# Reshaping a minibinder for a Streptomyces regulator

The target is a regulator from Streptomyces, or possibly one domain of it.

Target sequence: MTPTSTTALTPWAVHTALAYRPVIRLVSEIADHGAIPHYALISTLSDLSRTQIRRAVRRADSLHLLRRTPTSSALSPAGEELADVYEAVARWARRHNYPAPVWDFADRVHLALDLLIAEPRPIVGYAFAGHNAAERMLTDWIAHHAQSMVPGGPSEGRA

Starting binder: MLEKLEKLKSIVERMKNSSSQEEIKELRREALEVLNQIDLDEFPDFKETAEYYKENINTLNHEELVGMGLYLAEDMIEIVKEQQQ

Co-folded model of the target and the binder:
Amino acid sequence: MTPTSTTALTPWAVHTALAYRPVIRLVSEIADHGAIPHYALISTLSDLSRTQIRRAVRRADSLHLLRRTPTSSALSPAGEELADVYEAVARWARRHNYPAPVWDFADRVHLALDLLIAEPRPIVGYAFAGHNAAERMLTDWIAHHAQSMVPGGPSEGRA
Amino acid sequence: MLEKLEKLKSIVERMKNSSSQEEIKELRREALEVLNQIDLDEFPDFKETAEYYKENINTLNHEELVGMGLYLAEDMIEIVKEQQQ
């Protein structure tokens, strides 16, 4: 690892962080229901462990997805746009019954994002579309926001 | 450190289970005393929330008082236990 004061995140690293299910769950929950008081994080995100919630918050904060006060976490404008990307990814996956007709939202988005970052891309039924609007929204989001992200934000601790 | 955090958790649980305004007033004082003994620099993810809690401990409503207290105590306890492994 190169010791530098600033290291830009690679598109792969950003994509991997955005595909982390606890981040998807956190961002989507705030987008759907508004800011979460910190004392309500565990009860609101009851499918996540405390460790997963801490990691999700650290990653979302380091990617500038959150606007946090001492008492609550809301989405930044970038976080609001990312929630729209997650919705688009979910709609795309649902149209193709991926992974199944009925599936958990955050899991569906996670799995669909894993398909979008695979190299070489697996051949799947929905590849017929020629291009993927959700993938373009994700790429555009990364292009607009990743360059402003500062590596070395709040430490995520060990994962 | 763990003993102080467990004491804080116990105090907040007593707040949760109390219907006595006088008892809760004393428990706020006890919680602040324990919080002042905790080195918040050890918990950077929680420092701002903990300082807010300390500054407002006498004015928070019951839901906030109990909810924020448990949020701070329970996660800090887990962090210390993880570090001991």

Every structure and binding effect described here is a computed prediction, not a measurement.

## 1. Positions 62, 74 and 78

Would changing the binder's His62 to Phe, Glu74 to Asp and Glu78 to Asp hurt how it sticks? Both glutamates lie against the target's Arg50, Glu74 with a salt bridge, while His62 makes no lasting contact.

No, it should help, actually, and this becomes the best design so far. Asp74 keeps its bridge, Asp78 adds another to Arg50, and Phe62 stays off the interface. Shorter acids may meet this arginine more neatly, though no replacement is tested alone.

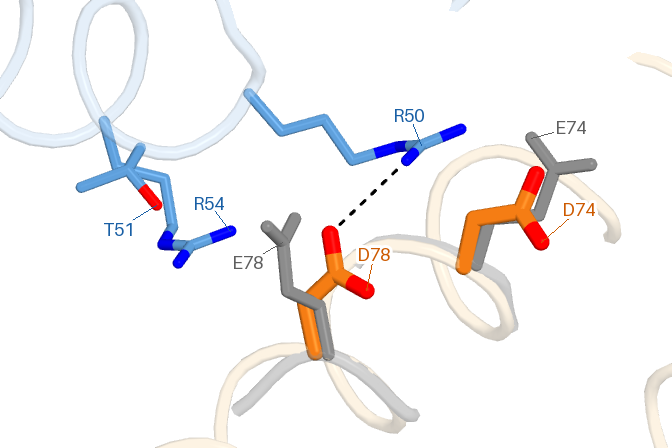
Glu74 to Asp and Glu78 to Asp near Arg50, Thr51 and Arg54, with old side chains gray, new ones orange and target residues blue. The close-ups each come from a single predicted structure, whose polar contacts are dashed; a bond that most other predictions lack is treated as absent in the text.

## 2. Positions 71, 74 and 79

Does changing Tyr71 to Asp, Asp74 to Asn and Ile79 to Arg compromise recognition? Tyr71 rests on the target's His38 and Tyr39, Asp74 pairs with its Arg50, and Ile79 touches its Arg54.

Yes, predicted recognition is badly compromised, and no reliable pose emerges. Losing a ring and an acid while putting a positive charge beside Arg54 could all contribute.

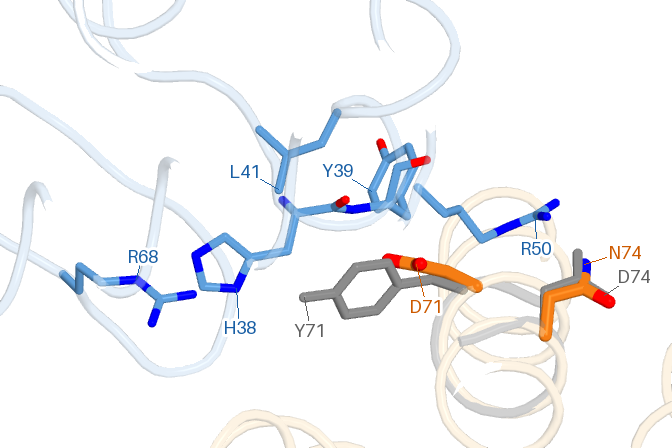
Tyr71 to Asp and Asp74 to Asn, overlaid on the earlier pose near His38, Tyr39 and Arg50.

## 3. Positions 45 and 46

Would you expect Asp45 to Asn and Phe46 to Leu to help the binder engage? In this binder loop, Asp45 forms a salt bridge with the target's Arg58 and Phe46 leans on its Arg54.

No, they should greatly hinder engagement. The binder's placement becomes uncertain, perhaps because asparagine lacks the charge and leucine lacks a flat face to lay against arginine.

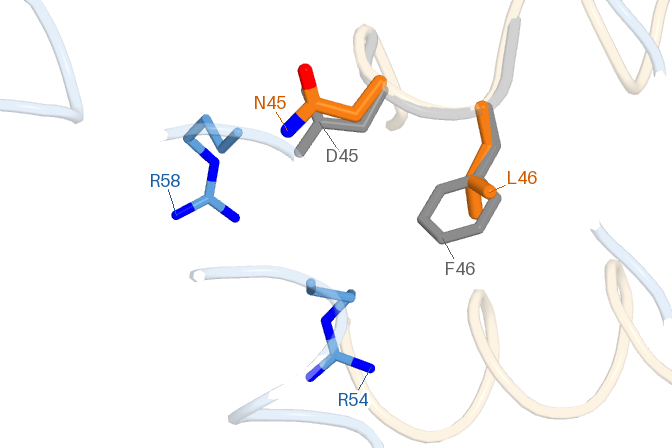
Asp45 to Asn and Phe46 to Leu, overlaid on the earlier pose near Arg54 and Arg58.

## 4. Positions 48 and 75

Would Glu48 to Lys and Asp75 to Ser weaken the binder's hold? Glu48 grazes the target's Pro70, while Asp75 touches its Arg50 and now bridges to its Arg54.

Yes, they are predicted to hurt a lot. Lys48 settles against Pro70, but Ser75 scarcely reaches Arg54, and the binder's Tyr71 shifts from the target's Tyr39 to Leu41. Serine may be too short to serve both arginines.

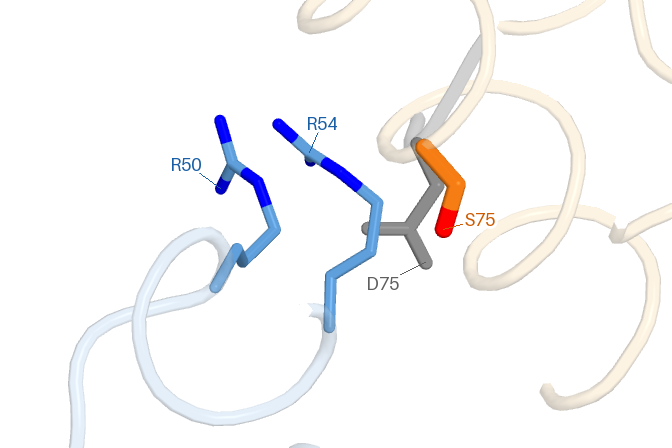
Asp75 to Ser beside Arg50 and Arg54.

## 5. Positions 52 and 79

Do Tyr52 to Val and Ile79 to Met impair recognition? Tyr52 covers the target's Pro70 and Thr71, and Ile79 sits against its Arg54.

Yes, computed recognition suffers severely, leaving no trustworthy pose. Aromatic rings stack well on proline, and valine probably cannot replace that surface, though flexible methionine may share the blame.

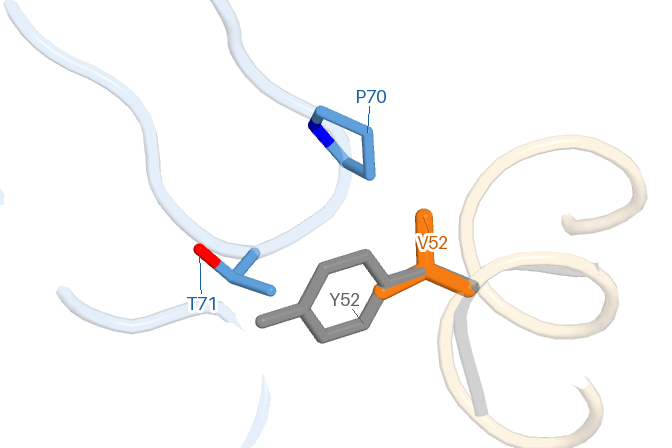
Tyr52 to Val, overlaid on the earlier pose near Pro70 and Thr71.

## 6. Positions 45, 48 and 82

Should Asp45 to Ser, Glu48 to Gln and Glu82 to Gln help engagement? Asp45 pairs with the target's Arg58 and Glu48 brushes its Pro70. Glu82 bridges to its Arg54 and hydrogen-bonds to its Thr51.

No, engagement should be much poorer, and the model finds no convincing arrangement. Removing three negative charges plausibly weakens attraction to this arginine-rich surface.

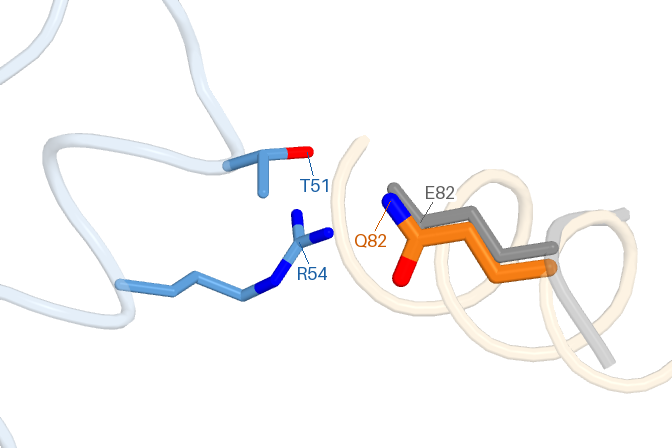
Glu82 to Gln, overlaid on the earlier pose near Thr51 and Arg54.

## 7. Positions 45, 52 and 67

Would Asp45 to Trp, Tyr52 to Trp and Gly67 to Glu hurt binding? On the target, the old residues respectively bridge to Arg58, cover Pro70 and Thr71, and skim Tyr39.

Yes, the predicted damage is large, with no dependable pose. All three replacements add bulk, so crowding may compound the loss of the acid at 45.

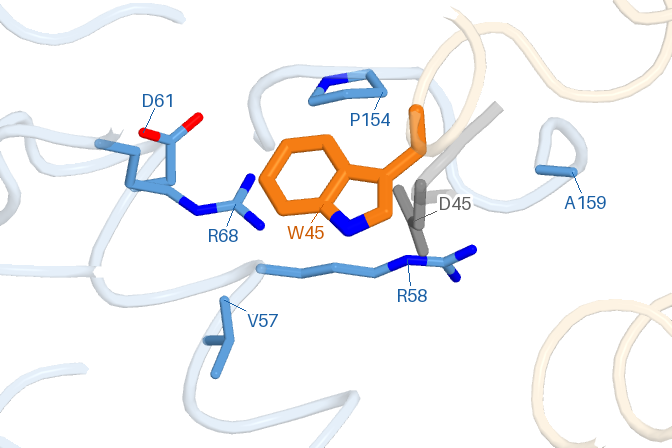
Asp45 to Trp, with target residues including Val57, Arg58, Asp61 and Arg68.

## 8. Positions 55 and 75

Do Glu55 to Ala and Asp75 to Asn compromise recognition? Glu55 has no regular partner on the target, while Asp75 touches its Arg50 and bridges to its Arg54.

No, predicted recognition improves, making this the best design so far. Asn75 lies against both arginines and hydrogen-bonds to Arg54, although the binder's Asp74 loses its bridge to Arg50. With acids all around, a neutral amide may fit without adding repulsion. Ala55 makes no steady contact but could contribute indirectly, since alanine favors helices.

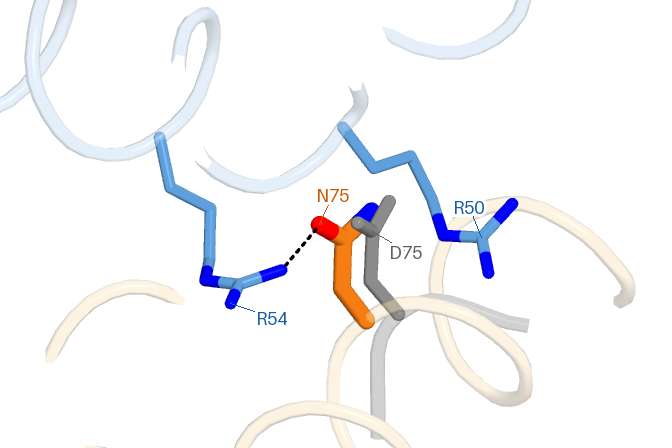
Asp75 to Asn beside Arg50 and Arg54.

## 9. Positions 45 and 71

Would you expect Asp45 to Ala and Tyr71 to Phe to help? Asp45 pairs with the target's Arg58, and Tyr71 nestles against its His38 and Tyr39.

No, they should hinder engagement severely, and the pose becomes unreliable. Phenylalanine keeps the ring, so the missing acid is the likelier cause, but the tyrosine hydroxyl could matter too.

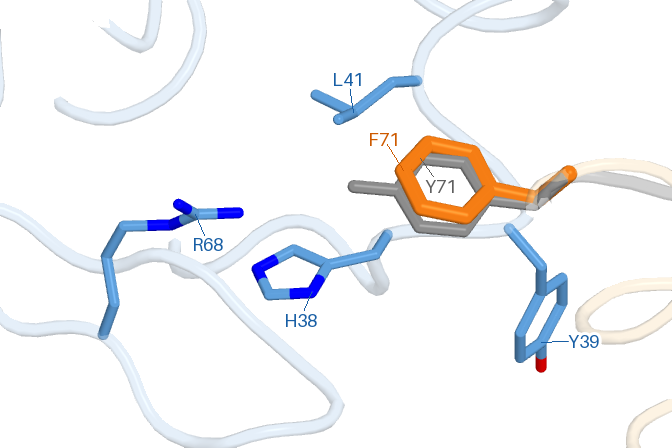
Tyr71 to Phe, overlaid on the earlier pose near His38 and Tyr39.

## 10. Positions 44, 67 and 68

Would Pro44 to Tyr, Gly67 to Lys and Met68 to Phe loosen the binder's grip? Pro44 has no steady target contact, Gly67 skims the target's Tyr39, and Met68 touches both that ring and the target's Thr71.

No, there is likely no real effect, and the replacements are not kept. Phe68 preserves methionine's contacts and Tyr44 finds no partner. Lys67 gains packing against Tyr39 as the binder's Glu63 loses it, which may be an even trade.

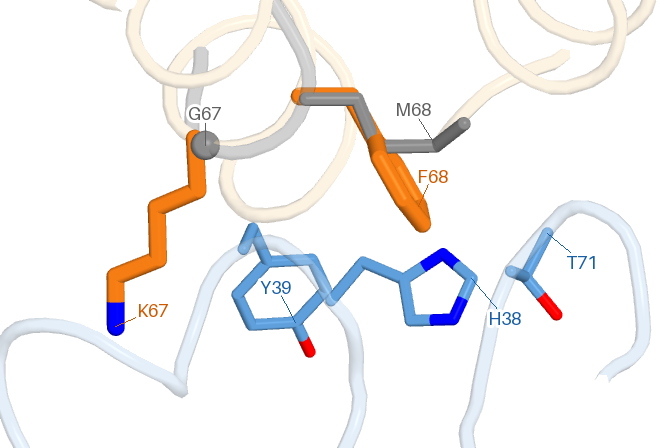
Gly67 to Lys and Met68 to Phe near His38, Tyr39 and Thr71.

## 11. Positions 45, 46 and 68

Does changing Asp45 to Ser, Phe46 to Glu and Met68 to Leu disturb recognition? Asp45 and Phe46 hold the target's Arg58 and Arg54, while Met68 spans its Tyr39 and Thr71.

Yes, modelled recognition falls sharply. Both loop residues let go, Leu68 reaches only Tyr39, and the binder's Asn75 loses its hydrogen bond. Its Glu64 picks up Tyr39, while its Tyr71 leaves that ring for the target's Leu41 and Arg68. These new contacts apparently cannot make up for the detached loop.

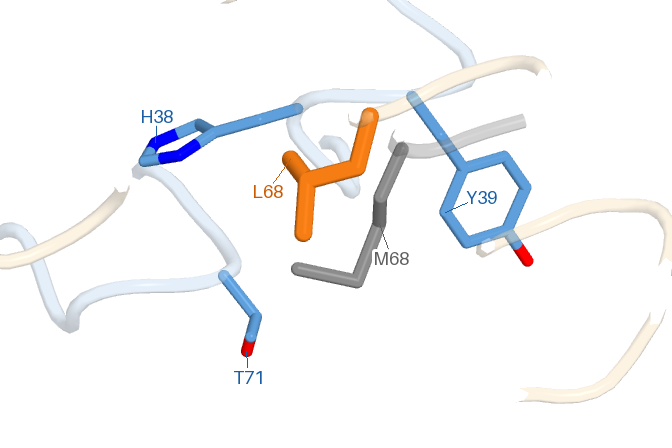
Met68 to Leu near His38, Tyr39 and Thr71.

## 12. Positions 45, 49 and 75

Might Asp45 to Glu, Thr49 to Met and Asn75 to Glu help engagement? Asp45 bridges to the target's Arg58, Thr49 touches its Pro70 and hydrogen-bonds to that backbone, and Asn75 meets its Arg50 and Arg54.

No, engagement should be far weaker, with no credible pose. Methionine lacks threonine's hydroxyl, and the longer acids may overshoot. Extra negative charge alone does not seem to be enough.

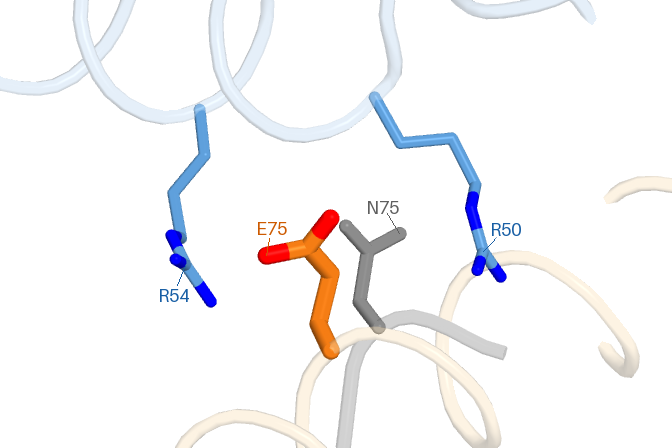
Asn75 to Glu beside Arg50 and Arg54.

## 13. Positions 64, 75 and 79

Would Glu64 to Met, Asn75 to Gln and Ile79 to Tyr hurt how the binder sticks? Glu64 brushes the target's Tyr39, Asn75 contacts its Arg50 and Arg54, and Ile79 also leans on Arg54.

Yes, they are predicted to hurt badly, and the binding arrangement is left in doubt. Two larger side chains a helical turn apart may overcrowd Arg54.

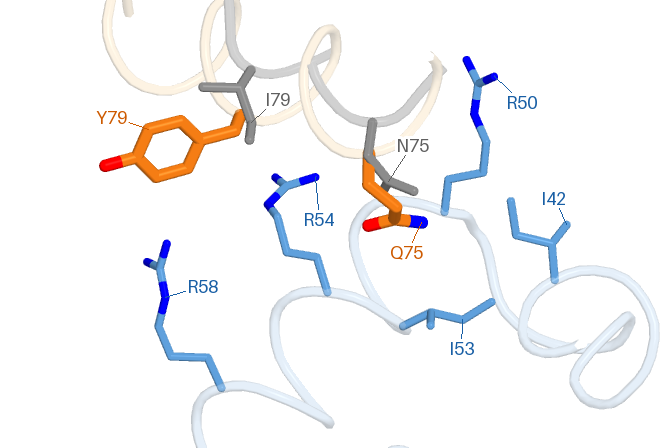
Asn75 to Gln and Ile79 to Tyr, with target residues including Arg50, Ile53 and Arg54.

## 14. Positions 67 and 78

Do Gly67 to Asn and Asp78 to Glu compromise recognition? Gly67 just reaches the target's Tyr39, and Asp78 now bridges to both its Arg50 and Arg54.

Yes, predicted recognition declines. Glu78 touches Arg50 but forms neither bridge, echoing step 1 and suggesting that the shorter acid fits better. Asn67 meets Tyr39 and the binder's Asp74 regains its bridge, but its Thr49 and Glu63 lose packing and Asn75 loses its hydrogen bond.

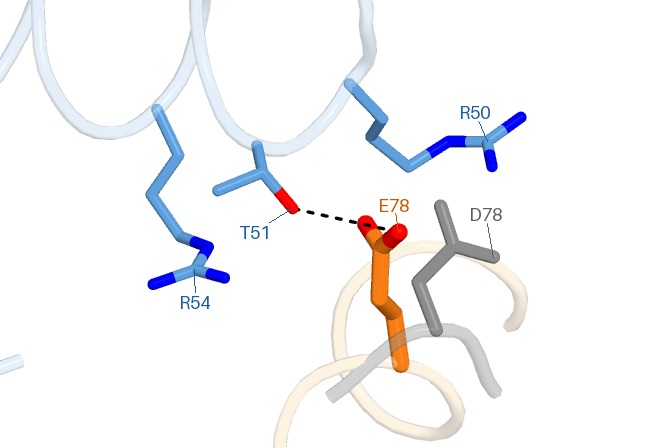
Asp78 to Glu near Arg50, Thr51 and Arg54.

## 15. Positions 45, 63 and 71

Would you expect Asp45 to Arg, Glu63 to Asp and Tyr71 to Ala to help? Asp45 pairs with the target's Arg58, Glu63 hydrogen-bonds to its Tyr39, and Tyr71 rests on its His38 and Tyr39.

No, they should strongly hinder engagement, and no clear pose remains. Arg45 probably repels Arg58, while the two shortened side chains may leave Tyr39 poorly covered.

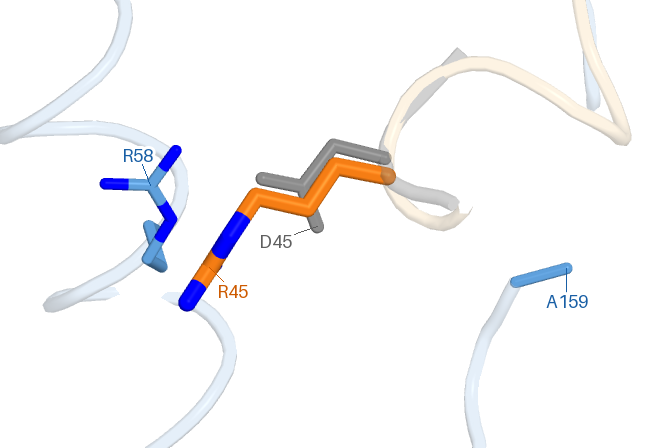
Asp45 to Arg, overlaid on the earlier pose near Arg58.

## 16. Positions 46, 63 and 68

Would Phe46 to Met, Glu63 to Tyr and Met68 to Pro hurt binding? Phe46 lies on the target's Arg54, Glu63 and Met68 both contact its Tyr39, and Met68 also reaches its Thr71.

Yes, a large loss is predicted, without a reliable pose. Proline likely disrupts the binder's fourth helix, and the other replacements remove a ring and an acid that served the interface.

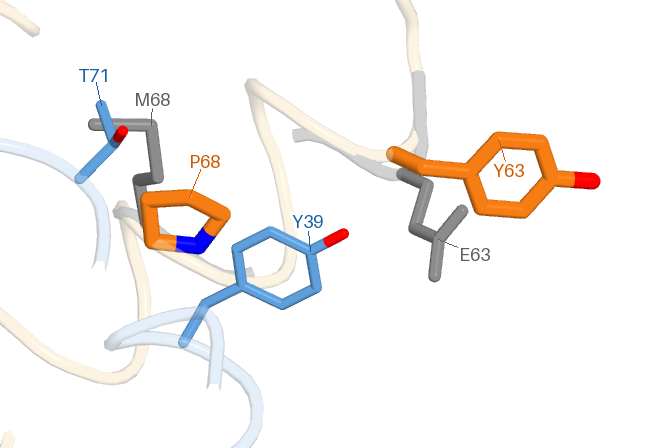
Glu63 to Tyr and Met68 to Pro, overlaid on the earlier pose near Tyr39 and Thr71.

## What this target wants

The best design overall comes from step 8 and carries Ala55, Phe62, Asp74, Asn75 and Asp78. It is predicted to bind far better than the start, with a confidently modelled interface.

Final binder: MLEKLEKLKSIVERMKNSSSQEEIKELRREALEVLNQIDLDEFPDFKETAEYYKANINTLNFEELVGMGLYLADNMIDIVKEQQQ

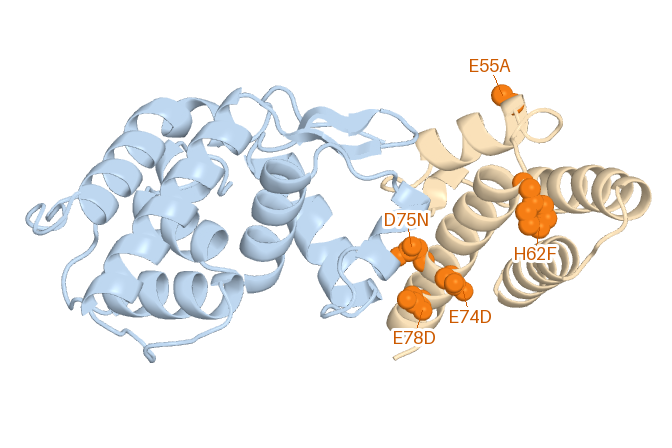
The final complex, with the target pale blue, the binder pale orange and side chains that differ from the start as orange spheres.

Because replacements come in groups, each position's preference is an inference. Around the target's Arg50 and Arg54, the predictions favor short polar side chains on the binder (Asp74, Asn75 and Asp78), backed by the acid Glu82 and by hydrophobic packing from Phe46 and Ile79. The target's Arg58 appears to want the binder's Asp45: every variant that replaces it fares far worse.

Against the target's Pro70 and Thr71, the predictions favor the binder's Thr49 hydroxyl and Tyr52 ring. Against its His38 and Tyr39, they favor the binder's aromatic Tyr71, hydrogen-bonding Glu63 and a large hydrophobic residue at 68, either Met or Phe.

They argue against stripping the bridging acids, placing positive charges opposite the arginines, lengthening residues 75 and 78, shrinking the interface rings or putting proline in the fourth helix.